Tuning a nanobody against an anti-sigma factor antagonist

The surface covered by this nanobody was a mostly helical patch on an anti-sigma factor antagonist from Micromonosporaceae. It combined leucine, isoleucine and valine side chains with several hydroxyl-bearing and acidic residues. All structures and binding effects here were computed rather than measured, and may be mistaken.

Target sequence: MNVSRHDDGAGAVRLALAGELELSTVDQLREHVTREFGTVQRPQQLVIDMAAVTFCDSTGLAALIDARATAADHHADFSVINPSRMTRTIMQVTGLLELLTGADEPCPL

Starting nanobody: QVQLVESGGGPVEAGGSLRLSCAASGRTDDRYFMAWFRQAPGKEREFLSVLFWKVGISSIADSVKGRFTMSRDPAKITVYLQMNGLKPEDTAVYYCAAARRLSFGFFSNGGGIDDWGQGTQVTVSS

Here is the predicted structure of the unmutated complex.
């Protein structure tokens, strides 16, 4: 799995994930998230971009939940964006979608 | 690796309530889904509910929403299915399941599930 860091401005940091998010790869996400909040210039918003994630299991979902908890502990906003259709469906039917992506309302026009 | 034991089934009159329990053992972490399914005689297994253990968030199938709820007790490593307003068509064997990976088949008949309990019979009389 690859993690790319993007400074989106105004205190927003976006971590773009590519590949599979599962047991053998979740440590890479944890390390990047820990690094972001381990400095004096911590983000006000952390965004996990899943556009290039091809697989996400329960260990991957747990790692996203841990990233959310870390952001909350540092008073930063958190969101997951661009989950695949499969991953989004799993989040939706398991009740995790709102937790990870924020308020789940119909897409605005 | 995960051992699941269901209990709480039995006969009940229509309109009644039951609470099913599923005790789990052999787990090493909190990164798994727990689920309830049922199978009526001559029918395919039907998804009822799922809970992600790490956060205790649950979701209920539309067919039983409003009547069934799923919950957990972390101290007993147990999930529950509270069933209210029971109808004769709820008669089935109820199964507890655990999984780390979900597939599209999961929400139809439990495709890709790693571990199943032996099941508990619920019989609703009119």
């Amino acid at each position: 799995m690859n993690v790319s860091r993007h400074d989106d401005g105004a205190g927003a940091v976006r971590l773009a994930l590519a590949g599979e998010l599962e047991l053998s790869t979740v440590d890479q996400l944890r390390e990047h998230v820990t690094r972001e909040f381990g400095t004096v210039q911590r983000p006000q918003q952390l965004v996990i971009d899943m556009a290039a994630v091809t697989f996400c299991d329960s260990t991957g979902l747990a790692a996203l939940i841990d990233a959310r908890a870390t952001a909350a502990d540092h008073h930063a906003d958190f969101s997951v964006i661009n989950p695949s259709r499969m991953t989004r469906t799993i989040m939706q039917v398991t009740g995790l979608l709102e937790l990870l992506t924020g308020a789940d309302e119909p897409c605005p026009l | 690796q995960v051992q699941l034991v269901e209990s709480g089934g039995g006969p009940v009159e229509a309109g009644g309530s039951l609470r099913l329990s599923c005790a789990a053992s052999g787990r090493t972490d909190d990164r798994y889904f727990m689920a309830w399914f049922r199978q009526a005689p001559g029918k395919e297994r039907e998804f009822l509910s799922v809970l992600f253990w790490k956060v205790g968030i649950s979701s209920i199938a539309d067919s039983v929403k409003g009547r069934f709820t799923m919950s957990r007790d972390p101290a007993k490593i147990t999930v529950y299915l509270q069933m209210n307003g029971l109808k004769p068509e709820d008669t089935a064997v109820y199964y507890c399941a655990a999984a780390r990976r979900l597939s599209f088949g999961f929400f139809s008949n439990g495709g890709g599930i790693d571990d199943w309990g032996q099941g508990t019979q619920v019989t609703v009389s009119s």

Residues are numbered sequentially along each chain, not by an antibody scheme. Each trial mutated the best design so far, called the reference.

Trial 1 changed binder Tyr32 to Leu and Phe104 to Leu. Tyr32, in CDR1, had no lasting target contact, while Phe104, in CDR3, lay against target Met86 and Thr89. The variant was predicted to gain affinity and became the reference. Leu32 made no lasting contact either, and binder Phe33 gained target Leu96. Leu104 kept both partners, suggesting that a ring was unnecessary there, though neither mutation could be credited alone.

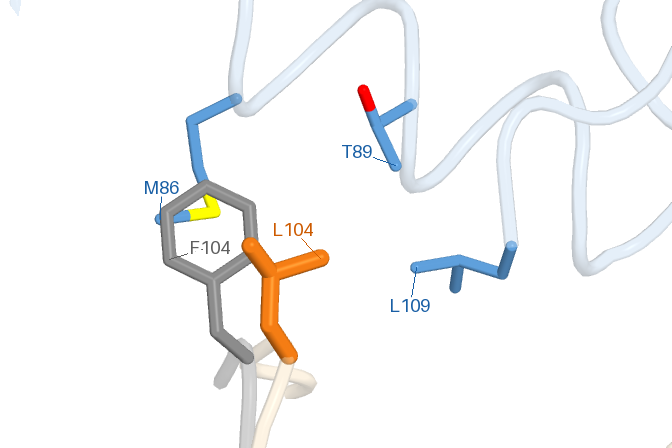
Binder Phe104 to Leu, with the old side chain gray, the new one orange, and target Met86, Thr89 and Leu109 blue. Dashes in these pictures mark polar contacts in a single prediction; the text follows the consensus of the predictions, so the two can differ.

Trial 2 changed binder Phe52 to Asn in CDR2, where the ring touched target Ser58, Leu61, Ala62, Ile65 and Leu96. Predicted binding was severely impaired. No reliable pose emerged, but a small polar amide probably could not replace a ring on this largely nonpolar surface.

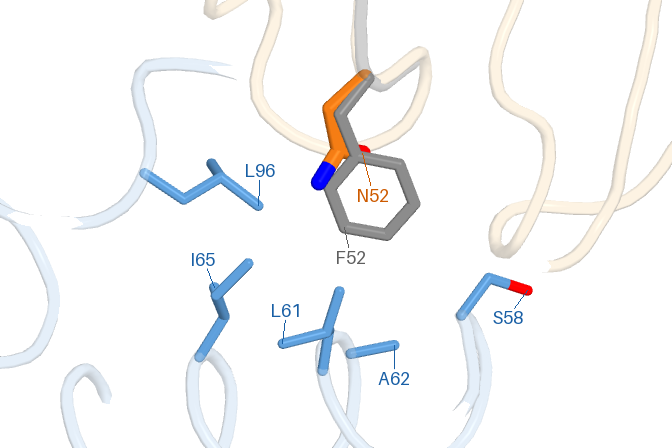
Binder Phe52 to Asn, overlaid on the reference pose, near target Ser58, Leu61, Ala62, Ile65 and Leu96.

Trial 3 changed binder Ser59 to Tyr. This CDR2 serine hydrogen-bonded to the backbone of target Val93 and touched Thr94. The change sharply decreased predicted affinity. Tyrosine met target Val93 and Cys107 without that bond, and nearby contacts shifted, with binder Phe33 losing target Leu61 and Leu96 while gaining Ile90. The site seemed to need a hydroxyl on a short side chain.

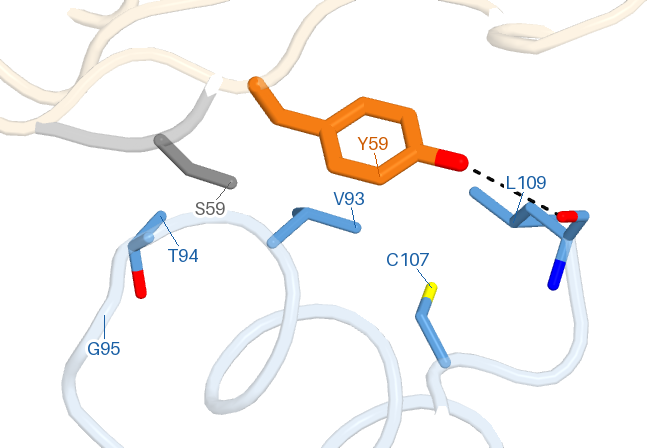
Binder Ser59 to Tyr beside target Val93, Thr94, Gly95 and Cys107.

Trial 4 changed binder Arg31 to Tyr in CDR1. Arginine touched target Thr59 and Ala62, and its backbone hydrogen-bonded to target Ser58. The variant was modelled as looser than the reference. Tyrosine kept the bond and Ala62 but lost target Thr59, perhaps because a rigid ring adapted less readily.

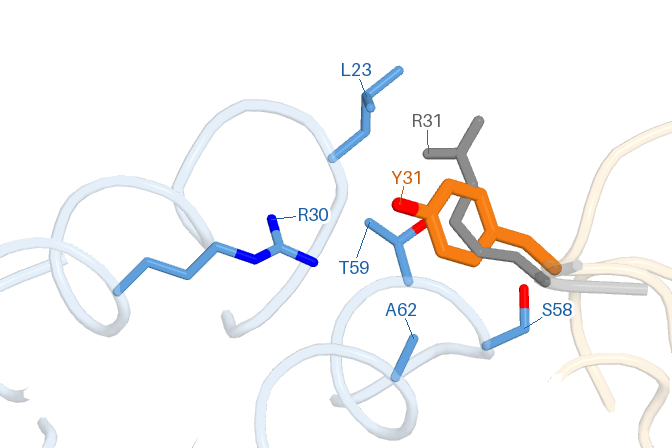
Binder Arg31 to Tyr beside target Ser58, Thr59 and Ala62.

Trial 5 changed binder Phe33 to Trp, Lys54 to Met, Leu102 to Gly and Leu104 to Phe. Phe33, in CDR1, contacted target Ser58, Leu61, Thr94 and Leu96. Lys54, in CDR2, lay along target Ala62 and Ile65 and formed a salt bridge with Asp66. In CDR3, Leu102 met target Ile90, and Leu104 met target Met86 and Thr89. With these mutations, predicted binding weakened greatly, and the pose was uncertain. Added bulk, lost charge or lost nonpolar contact could each have contributed.

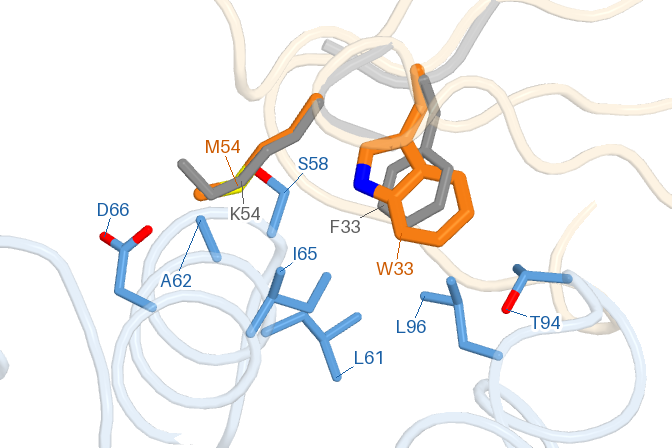
Binder Phe33 to Trp and Lys54 to Met, overlaid on the reference pose, near target Leu61, Ile65, Asp66 and Thr94.

Trial 6 changed binder Arg31 to Ser, shortening the side chain that reached target Thr59 and Ala62. The variant was expected to gain affinity and became the reference. Serine kept only the backbone bond to target Ser58, while binder Val55 picked up target Leu99. Arginine's side-chain contacts may have been worth less than the cost of accommodating it.

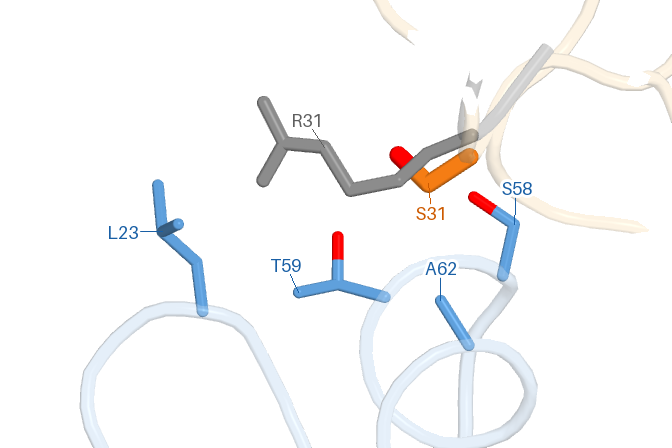
Binder Arg31 to Ser beside target Leu23, Ser58, Thr59 and Ala62.

Trial 7 changed binder Ser59 to Thr and Leu102 to Arg. The serine bonded to target Val93, and the leucine rested on target Ile90. Computed binding was strongly impaired, with no dependable pose. A charge beside isoleucine was a plausible cause, but this trial could not separate the mutations.

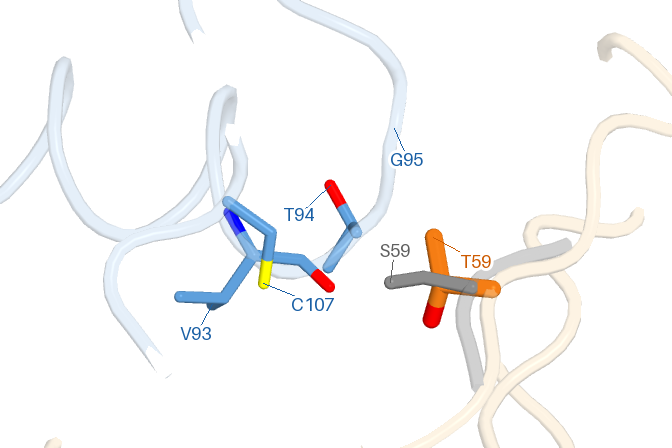
Binder Ser59 to Thr, overlaid on the reference pose, near target Val93, Thr94 and Gly95.

Trial 8 changed binder Ser59 to Arg and, in CDR3, Phe107 to Tyr. Both old residues engaged target Val93, serine by its hydrogen bond and phenylalanine by packing. The pair greatly decreased predicted affinity. Arg59 lay across target Val93, Thr94 and Gly95 without the bond, while Tyr107 now bonded to the Val93 backbone. The replacement bond apparently did not compensate.

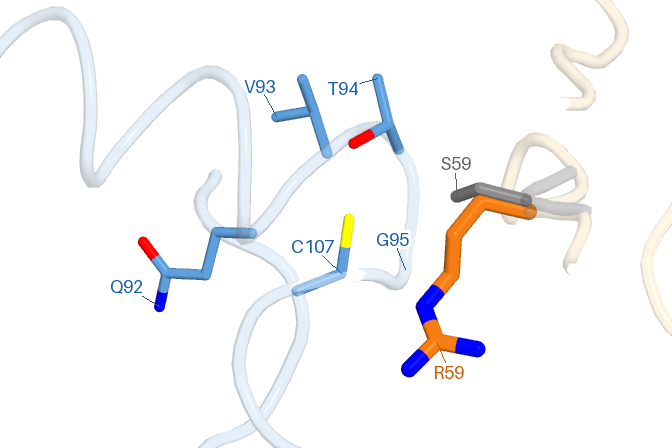
Binder Ser59 to Arg beside target Gln92, Val93, Thr94 and Gly95.

Trial 9 changed binder Ser58 to Tyr, Arg100 to Gly, Leu102 to Tyr and Phe107 to Ala. Binder Ser58, in CDR2, grazed target Thr94, and the Arg100 backbone, in CDR3, made hydrogen bonds with target Ser58. Leu102 and Phe107 covered target Ile90 and Val93. The variant was modelled as far looser. Tyr58 and Ala107 kept their partners, but Gly100 lost the backbone-to-backbone bond, and Tyr102 left Ile90 to brush target Leu23, Asp57 and Ser58. Binder Leu104 also lost target Met86, suggesting a poorly seated CDR3.

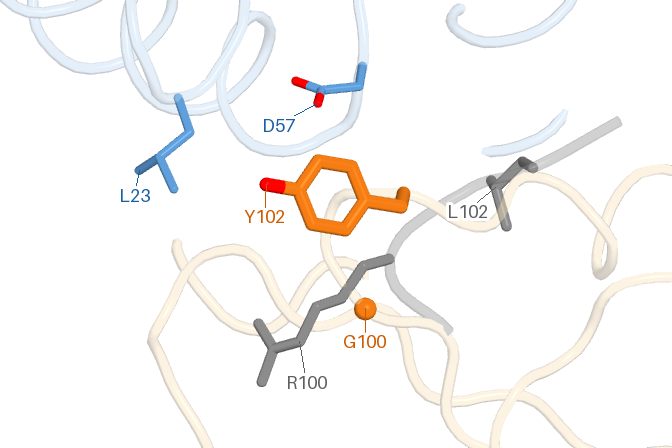
Binder Leu102 to Tyr and Arg100 to Gly, with the reference overlaid on the new pose, near target Leu23 and Asp57.

Trial 10 changed binder Phe52 to Trp and Ser58 to Asp. The ring sat among target Leu61, Ile65 and Leu96, and the serine skimmed target Thr94. With both mutations, predicted binding weakened greatly, and the binder could not be placed reliably. Tryptophan may have been too large, or the new charge unwelcome.

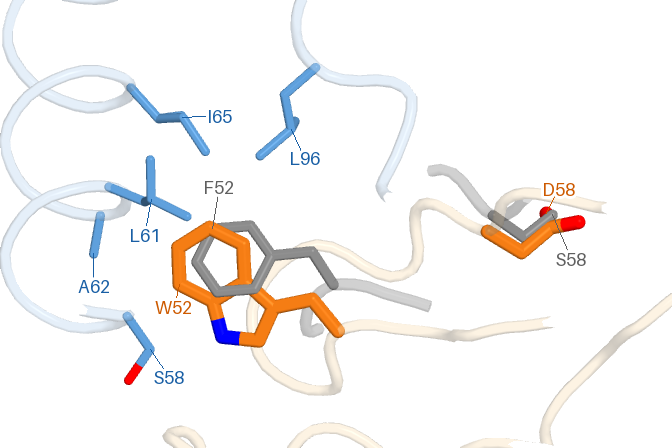
Binder Phe52 to Trp and Ser58 to Asp, with target Leu61, Ala62, Ile65 and Leu96.

Trial 11 changed only binder Leu102 to Arg, at the contact with target Ile90. The variant was predicted to lose a great deal of affinity and had no trustworthy pose. This mutation was therefore enough to account for trial 7, probably because a long, charged side chain suited the nonpolar contact poorly.

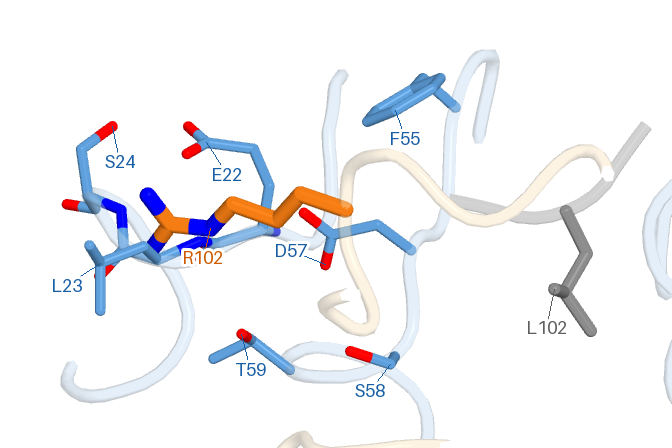
Binder Leu102 to Arg, overlaid on the reference pose, near target Leu23, Phe55, Asp57 and Ser58.

Trial 12 changed binder Met34 to Phe, Ser59 to Thr, Arg101 to Gly and Ile113 to Val. Ser59 engaged target Val93 and Thr94, and Arg101, in CDR3, leaned on target Phe55. Met34 in CDR1 and Ile113 in CDR3 had no stable target contact. Predicted binding was improved, and all four mutations entered the reference. Phe34 and Val113 stayed out of the interface, Gly101 grazed target Asp57, and binder Val55 and Ile57 lost target Leu99. Binder Thr59 kept the hydrogen bond and added packing against target Val93. Its extra methyl group may have helped, although it was not tested alone.

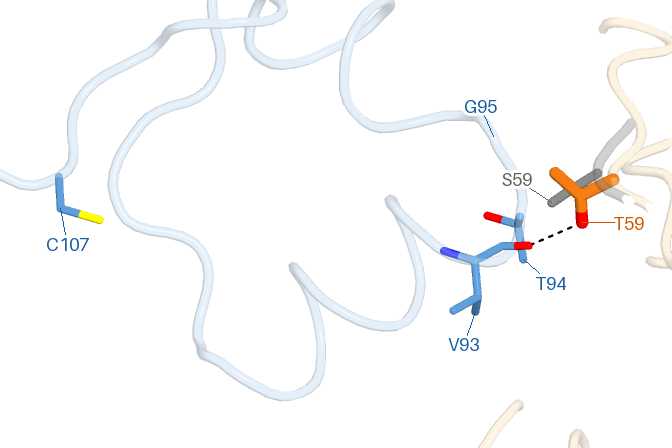
Binder Ser59 to Thr beside target Val93, Thr94, Gly95 and Cys107.

Trial 13 changed binder Lys54 to Arg, Val55 to Ala, Thr59 to Ser and Leu102 to Val. Their target partners included Asp66, Ile65, Val93 and Ile90, respectively. Together the mutations sharply decreased computed affinity. The salt bridge, hydrogen bond and Ile90 contact survived, but Ala55 scarcely reached Ile65 and Ser59 lost the packing against Val93. Trimming several side chains may have loosened the fit.

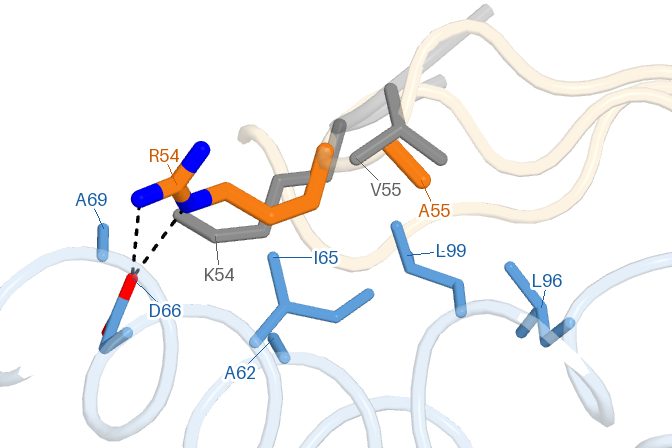
Binder Lys54 to Arg and Val55 to Ala beside target Ile65, Asp66, Leu96 and Leu99.

Trial 14 changed binder Ser31 to Arg, Thr59 to Ser, Gly101 to Glu and Leu104 to Val. In that order, they bonded to target Ser58, engaged Val93 and Thr94, grazed Asp57 and touched Met86. The variant was modelled as far looser than the reference. Arg31 regained its old contacts, Glu101 met target Phe55 and Val104 kept Met86. Binder Ser59 lost packing against target Val93, and binder Phe52 lost target Leu61. Undoing the favorable Ser31 probably explained part of the decline.

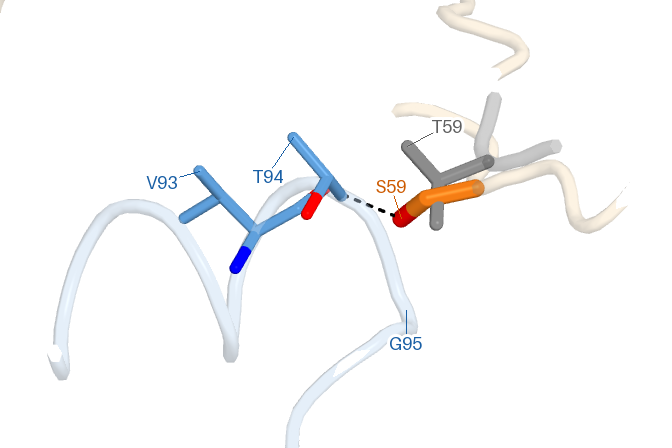
Binder Thr59 to Ser beside target Val93, Thr94 and Gly95.

Trial 15 changed only binder Lys54 to Arg, where lysine touched target Ala62 and Ile65 and paired with Asp66. With arginine, predicted binding weakened. All those contacts persisted, so they did not explain the loss. The larger drop in trial 13 suggested that its other mutations had added harm.

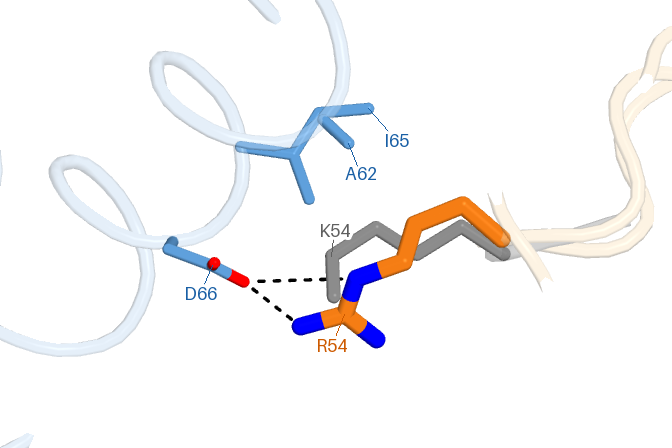
Binder Lys54 to Arg beside target Ala62, Ile65 and Asp66.

Trial 16 changed binder Leu104 to Asp at the contact with target Met86. The variant was expected to lose affinity. Although binder Val55 regained target Leu99, aspartate hardly reached Met86, and a short, charged side chain was probably a poor partner for methionine.

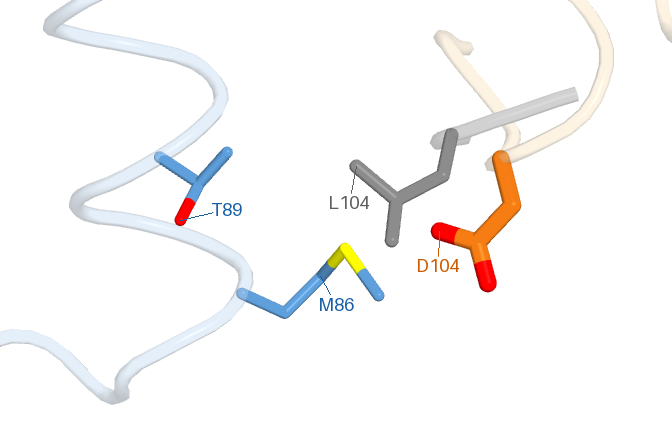
Binder Leu104 to Asp beside target Met86 and Thr89.

Trial 17 changed binder Ser31 to Glu and Ser103 to Tyr. The Ser31 backbone bonded to target Ser58, and Ser103, in CDR3, brushed target Ile90. Predicted binding was severely impaired. Glu31 kept its bond, added one to target Thr59 and touched Ala62, while Tyr103 made no lasting contact. The contacts did not explain so large a loss, though it fitted a preference for a small residue at binder position 31.

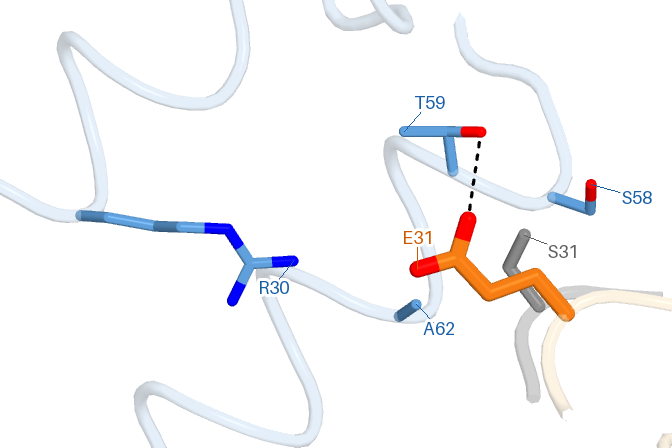
Binder Ser31 to Glu beside target Arg30, Ser58, Thr59 and Ala62.

The best design came from trial 12 and was predicted to bind far better than the start. It carried Arg31 to Ser, Tyr32 to Leu, Met34 to Phe, Ser59 to Thr, Arg101 to Gly, Phe104 to Leu and Ile113 to Val, and its interface was modelled with confidence.

Final nanobody: QVQLVESGGGPVEAGGSLRLSCAASGRTDDSLFFAWFRQAPGKEREFLSVLFWKVGISTIADSVKGRFTMSRDPAKITVYLQMNGLKPEDTAVYYCAAARGLSLGFFSNGGGVDDWGQGTQVTVSS

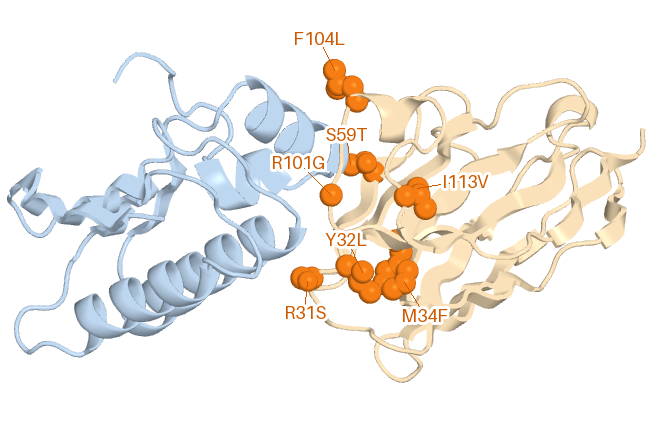
The whole final complex, with the target pale blue, the binder pale orange and side chains that differ from the start as orange spheres.

Overall, the predictions favored a binder that covered the target's helices with closely fitting nonpolar side chains. Binder Phe33 and Phe52 lay around target Leu61, Ile65 and Thr94, while binder Leu102, Leu104 and Phe107 covered target Met86, Ile90 and Val93. Around these, the favored design had Lys54 rather than arginine facing target Asp66, backbone bonds from a small Ser31 and from Arg100 to target Ser58, and a short hydroxyl side chain at binder position 59, possibly best as threonine, bonding to target Val93. In the binder, the predictions argued against polar or charged replacements at 52, 102 and 104, and against bulky ones at 31 and 59, even when they reached more of the target.